# Designing a minibinder for a nuclear transport factor 2 family protein

The target is a nuclear transport factor 2 family protein from Actinomycetes.

Target sequence: MSIAPATDLEKLADRYVEAYNTGDYDSLQELLDENVRMRHFPRGVDNSGSRPAIQMMRDFTAILPDKGFSKRSLIKQVSPDSVVIRHVWGGTPLADVPGFGEKGKLIALELATFMTFAEGRLVDYQDFG

Starting binder sequence: MEEELTFSELQDELYEIAADHPDVADDLYEIARKLAEAFDDSDDYDFVLDVLYIIIRSFRRRR

The predicted pose of the binder on its target:
Amino acid sequence: MSIAPATDLEKLADRYVEAYNTGDYDSLQELLDENVRMRHFPRGVDNSGSRPAIQMMRDFTAILPDKGFSKRSLIKQVSPDSVVIRHVWGGTPLADVPGFGEKGKLIALELATFMTFAEGRLVDYQDFG
Amino acid sequence: MEEELTFSELQDELYEIAADHPDVADDLYEIARKLAEAFDDSDDYDFVLDVLYIIIRSFRRRR
């Protein structure tokens, strides 16, 4: 079962998830390319740039203090520059989150997350689920 | 007996989704290419099918 990173690129993707799960925005800023594009299909999220992406993460922490990725079933490099992760994203929101869930109800989204890297930085992030 | 979609059938469905979503079509074509290469090169055949299924459901699931 491929749930532990083996390649250098898989280790970068794993560092992103760990930084996200711990609210380590300094590490996230280092991992994200300044012009990263982050998209969540079909949830309508499309951020261009590391600043707005990290701001959205901070905003989500306020509403979803227990947010995070969990239950990884796969981490696999699928090309010279890309990694896919199968995992669950969720948390219990303190207020309704349009497109994601209702106040007080556990959110658990089964995702395929595609991460594309250039020069050691995340340049494209696509969530499906 | 065909009870589940094959890799080729799932790939065809992804291509149909790309045609219907021109704003992300190039992104979906690139993902399809990467998954096809992973499918050909991997003992983990089942993960590719699972990932394709999730991607397709992201676009064809209705509320």
């Amino acid at each position: 079962m491929s749930i532990a990173p083996a390649t250098d690129l898989e280790k970068l993707a794993d560092r992103y998830v760990e930084a996200y799960n711990t609210g380590d925005y300094d590490s996230l800023q280092e991992l994200l390319d300044e012009n990263v594009r982050m998209r969540h299909f079909p949830r309508g999220v499309d951020n261009s740039g590391s600043r707005p992406a990290i701001q959205m993460m901070r905003d989500f922490t306020a509403i979803l203090p227990d947010k995070g990725f969990s239950k990884r079933s796969l981490i696999k490099q699928v090309s010279p520059d890309s990694v896919v992760i199968r995992h669950v994203w969720g948390g219990t929101p303190l207020a309704d989150v349009p497109g994601f869930g209702e106040k007080g109800k556990l959110i658990a989204l089964e995702l395929a997350t595609f991460m594309t890297f250039a020069e050691g930085r995340l340049v494209d992030y696509q969530d499906f689920g | 007996m065909e009870e589940e979609l094959t890799f080729s059938e799932l790939q065809d469905e992804l291509y149909e989704i790309a045609a219907d979503h021109p704003d992300v079509a190039d992104d979906l074509y690139e993902i399809a290419r990467k998954l096809a290469e992973a499918f050909d090169d991997s003992d983990d055949y089942d993960f590719v099918l699972d990932v394709l299924y999730i991607i397709i459901r992201s676009f064809r699931r209705r509320r």

Every structure and outcome here is a computed prediction, not a laboratory measurement.

## Step 1: L28->Y and I55->N

Problem: How does the starting binder respond to L28->Y in helix 2 and I55->N in helix 3?

Solution: Predicted affinity falls sharply, so the starting design remains the current lead. Binder L28 rests against target F128, and I55 against target F114 and F128. The variant cannot be placed reliably, so its contacts are unknown. A polar asparagine or a bulkier tyrosine may suit this aromatic patch poorly.

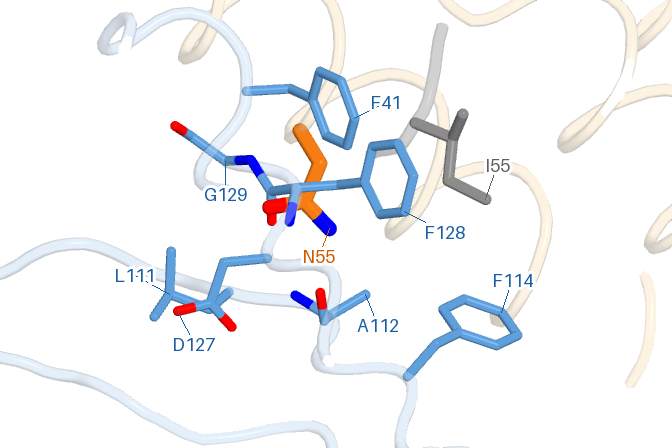
I55->N near target F114 and F128, with the variant overlaid on the earlier pose, the old side chain gray, the new one orange and target residues blue. Throughout, dashed lines are the polar contacts of just the one model drawn; only those that persist from model to model count as bonds in the text.

## Step 2: I31->V and A38->L

Problem: What do I31->V and A38->L, both in helix 2, do?

Solution: Predicted affinity holds steady, and neither replacement is kept. The smaller V31 still meets target F114 and F128, while L38, like alanine, touches target V78. Both sites seem to tolerate a modest change in nonpolar size, even though binder K34 loses its salt bridge to target D81.

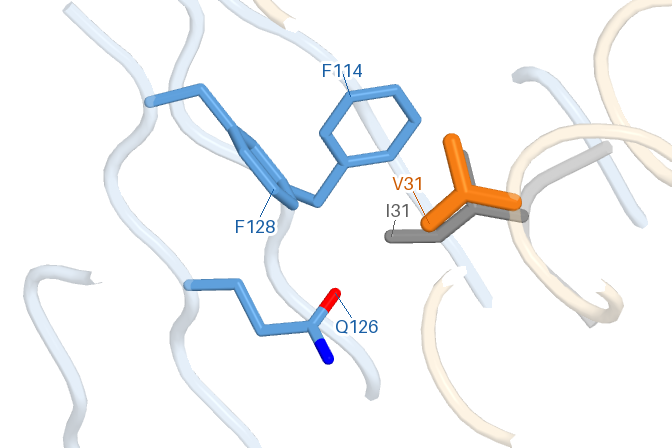
I31->V beside target F114, Q126 and F128.

## Step 3: I31->H and K34->D

Problem: How does helix 2 fare with I31->H and K34->D?

Solution: Predicted affinity rises, and this variant becomes the current lead. Binder H31 keeps isoleucine's contacts with target F114 and F128 and adds a hydrogen bond to Q126, as a ring with polar nitrogens can. D34 gives up lysine's links to target S79, D81 and S82, salt bridge included, and lies against V78. Binder F39 also gains target L74 and K76. The new hydrogen bond plausibly helps, but neither replacement is tested alone.

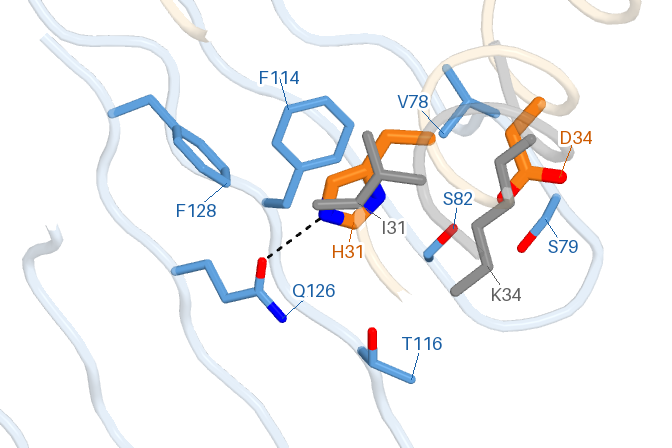
K34->D and I31->H with target V78, S82, F114, Q126 and F128.

## Step 4: D34->L and I55->W

Problem: What follows from D34->L in helix 2 and I55->W in helix 3?

Solution: The variant ranks far lower and is dropped. Binder L34 reaches beyond target V78 to S79 and F114, and W55 retains F114 and F128. However, binder L35 and V51 both lose target F114. The large tryptophan may crowd its neighbors away from that ring, though L34 could also be responsible.

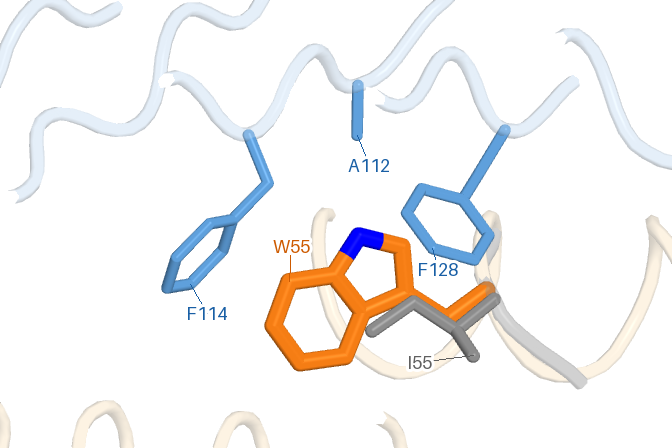
I55->W near target A112, F114 and F128.

## Step 5: A38->I and I54->V

Problem: Do A38->I in helix 2 and I54->V in helix 3 change the ranking?

Solution: It stays about level, so the current lead stands. Binder I38 keeps target V78, and V54 keeps target A112 and F128, suggesting that these nonpolar substitutes do the same jobs. Binder L35 loses target F114, and binder F39 loses L74 and K76, without a net penalty.

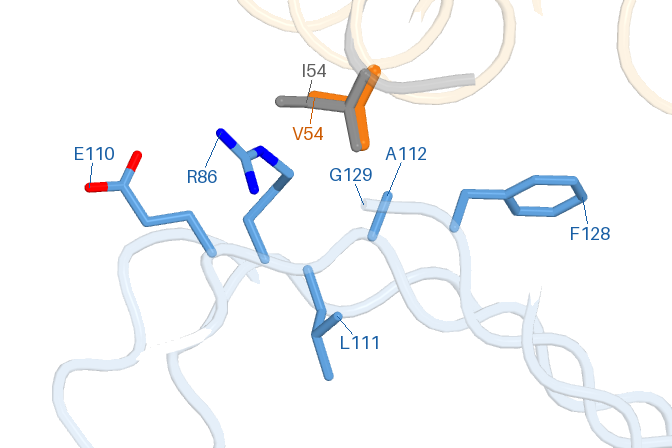
I54->V near target R86, A112 and F128.

## Step 6: S8->E and V24->A

Problem: What is the effect of S8->E in helix 1 and V24->A in the following loop?

Solution: Predicted affinity is essentially unchanged, and the pair is set aside. Binder position 8 has no lasting contact with the target in either form. A24 still touches target F41, so valine's extra carbons appear dispensable.

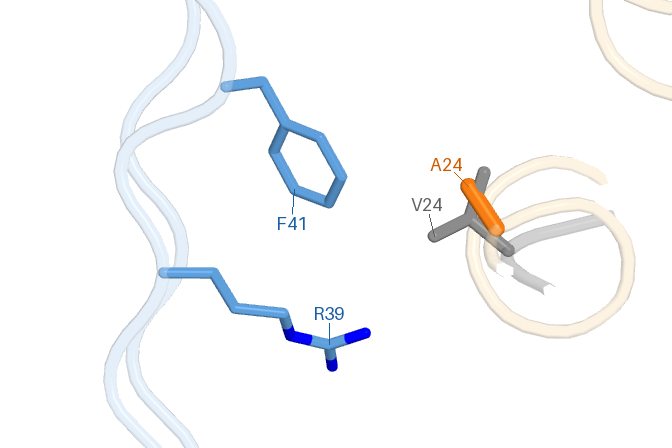
V24->A beside target R39 and F41.

## Step 7: V51->Y and F59->I

Problem: How does helix 3 take V51->Y and F59->I?

Solution: Predicted affinity falls, leaving the current lead in place. Binder V51 touches target R86 and F114, and tyrosine extends this to L74, V84 and A112. I59 keeps phenylalanine's partners, target F41 and F128. Meanwhile binder I54 loses target A112. The tyrosine may displace its neighbor, or position 59 may miss its aromatic ring; either way, wider contact does not ensure a higher rank.

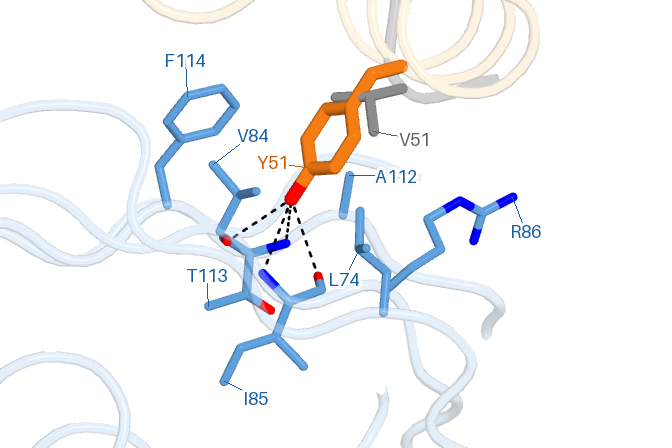
V51->Y among target L74, V84, R86, A112 and F114.

## Step 8: V51->Q and I55->L

Problem: What happens with V51->Q and I55->L in helix 3?

Solution: This design ranks much lower and is discarded. Binder V51 and I55 both lie against target F114 in the current lead, but the variant has no dependable modelled position. Glutamine brings a polar amide to a largely nonpolar site, and leucine branches differently from isoleucine. A need for precise shape would fit the losses with asparagine, tryptophan and leucine at 55, although each comes with a second replacement.

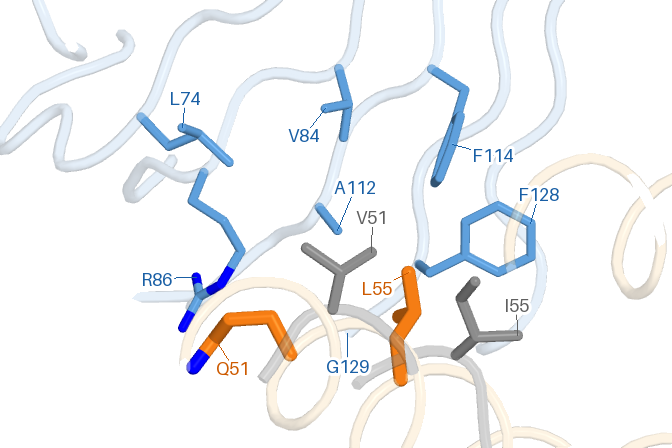
V51->Q and I55->L overlaid on the earlier pose, near target R86, F114 and F128.

## Step 9: Q11->K and E30->R

Problem: Where do Q11->K in helix 1 and E30->R in helix 2 leave the design?

Solution: It ranks higher and becomes the current lead, retaining H31 and D34. Binder position 11 has no stable target contact before or after. R30 grazes target Q126, which E30 does not reach. So little contact hardly explains the gain; added positive charge might ease repulsion within this acidic binder or with acidic target residues.

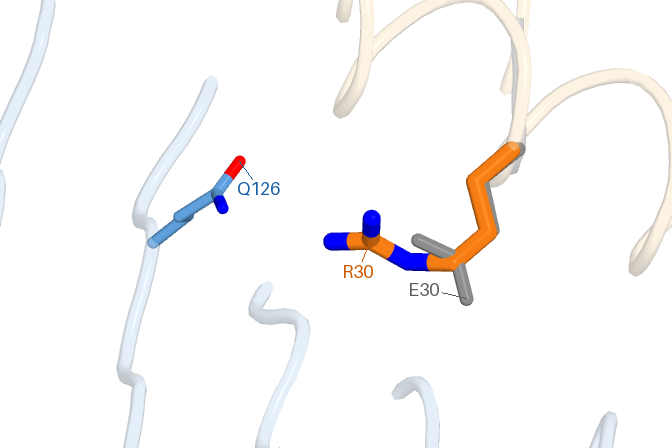
E30->R beside target Q126.

## Step 10: H21->Y and Y45->D

Problem: What comes of H21->Y in a loop and Y45->D in helix 3?

Solution: Predicted affinity falls, and neither replacement is carried forward. The old and new side chains all lack persistent target contacts. Elsewhere, binder L35 loses target F114 and binder F39 loses L74 and K76, but those same losses accompany an unchanged rank in step 5. The contacts leave this result unexplained.

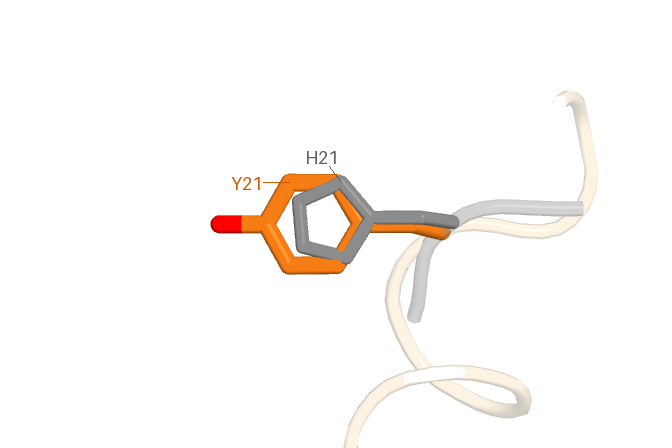
H21->Y, with no target residue close enough to be drawn.

## Step 11: Y29->R and A36->S

Problem: How do Y29->R and A36->S in helix 2 affect the design?

Solution: The pair ranks lower, so the current lead stays. Neither binder position engages the target, yet binder V51 loses target R86. The effect may be indirect: serine favors helices less than alanine does, and removing tyrosine could loosen the binder's own fold.

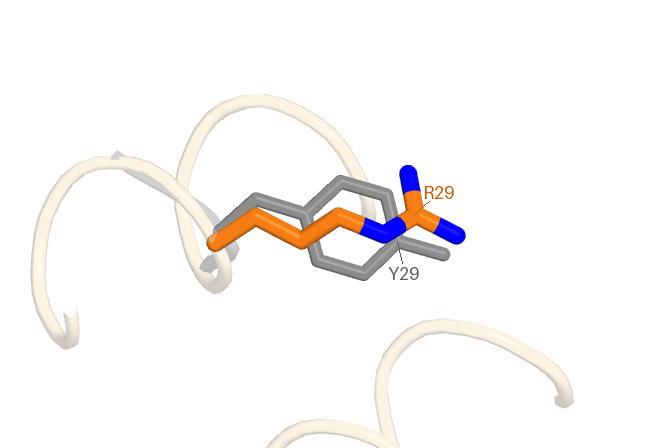
Y29->R, with no target residue near enough to show.

## Step 12: D23->E and D44->E

Problem: Do D23->E in a loop and D44->E in helix 3 make a difference?

Solution: Predicted affinity hardly moves, and the current lead is retained. Binder residue 23 brushes target R39 in both forms, and E44 gains only a faint touch on target S2. Lengthening these peripheral side chains while preserving their charge seems to matter little.

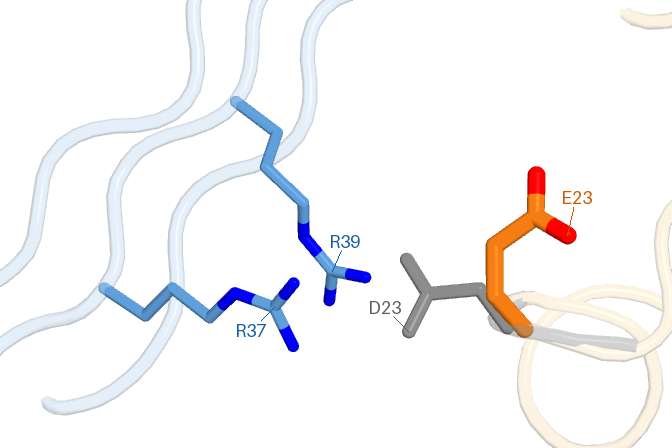
D23->E near target R37 and R39.

## Step 13: A19->D and D44->E

Problem: What if A19->D in helix 1 accompanies D44->E?

Solution: The ranking is about the same, and the variant is not adopted. Binder position 19 makes no regular target contact as either residue, and E44 again just reaches target S2. An extra negative charge appears tolerable here.

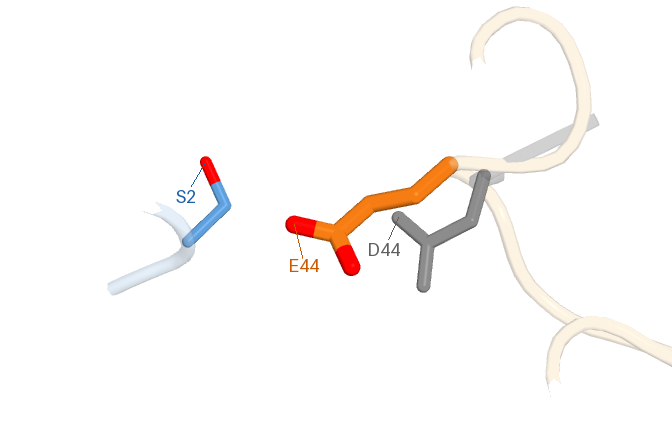
D44->E near target S2.

## Step 14: D27->A and R63->Q

Problem: What results from D27->A in helix 2 and R63->Q at the binder's C-terminus?

Solution: Predicted affinity falls, and both replacements are dropped. Binder D27 forms a salt bridge with target R39 and a hydrogen bond with Q126, whereas alanine only skims Q126. Position 63 has no settled target contact either way. Losing aspartate's polar links is the likelier cause, apparently outweighing any relief from its proximity to the like-charged target D124.

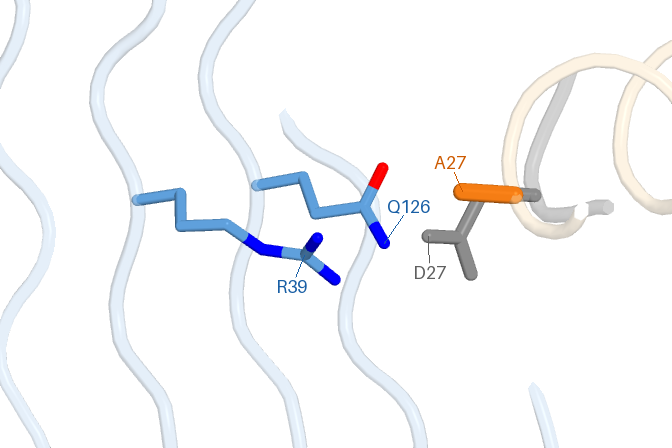
D27->A beside target R39 and Q126.

## Step 15: D34->K and R61->H

Problem: How does the design fare with D34->K in helix 2 and R61->H in the tail?

Solution: Predicted affinity falls steeply, so the current lead holds. Binder K34 keeps target V78 and regains S79, the D81 salt bridge and the S82 hydrogen bond. But H61 loses arginine's hydrogen bond to the backbone of target G129, and binder R57 loses its own to the backbone of target E110. These bonds may secure the end of helix 3, though K34 may share the blame.

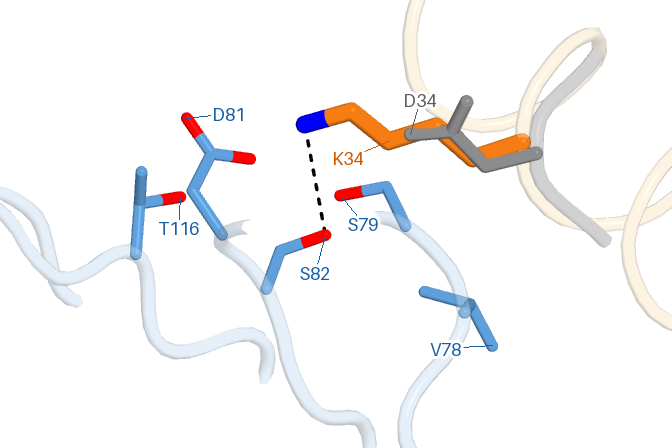
D34->K near target V78, S79, D81 and S82.

## Step 16: R30->E and D34->K

Problem: What do R30->E and D34->K in helix 2 do together?

Solution: The variant ranks lower and is not kept. Binder E30 loses arginine's light touch on target Q126. K34 adds target S79 to V78 but forms no salt bridge this time, and binder L35 loses target F114. The result fits a preference for R30, D34 or both, without separating them.

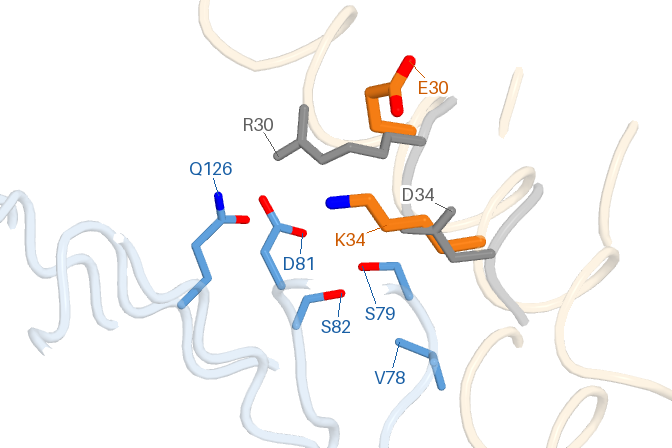
D34->K and R30->E with target V78, S79, D81, S82 and Q126.

## The final design

The best design overall comes from step 9. It carries Q11->K, E30->R, I31->H and K34->D, ranks higher than the start and has a confidently predicted interface.

Final binder sequence: MEEELTFSELKDELYEIAADHPDVADDLYRHARDLAEAFDDSDDYDFVLDVLYIIIRSFRRRR

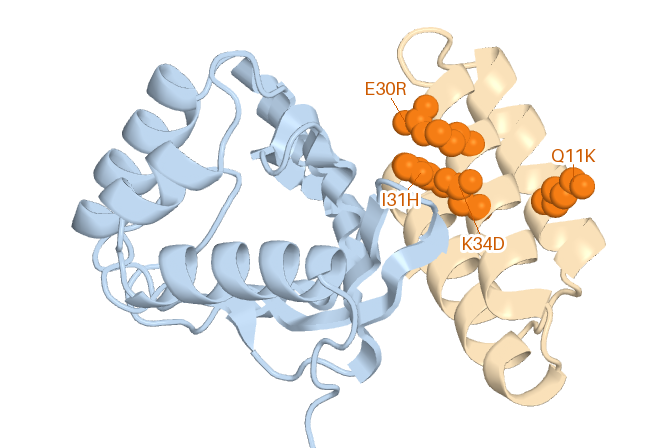
The final complex, with the target pale blue, the binder pale orange and side chains that differ from the start as orange spheres.

## What this target wants from a binder

The predictions favor a closely fitted nonpolar surface over target F114 and F128, supplied by binder L28, L35, V51, I54, I55 and F59, with F59 also meeting target F41. Variants that alter V51 or I55 all rank lower, suggesting that both extra bulk and polarity are best avoided there. Positions 24, 38 and 54 accept modest changes in nonpolar size.

Around that center, the predictions favor well-placed polar groups. Binder H31 touches the aromatic patch while hydrogen bonding to target Q126, and D27 links to target R39 and Q126. On helix 3 and the tail, binder D50 pairs with target R86, R57 with E110, and S58 and R61 with the G129 backbone. Designs with R30 and D34 are also favored, although a lysine at 34 can form a salt bridge.

Avoid stripping the polar links at 27 and 61, or assuming that residues outside the interface are free to change. Since every step pairs two replacements, these preferences for individual positions remain inferences.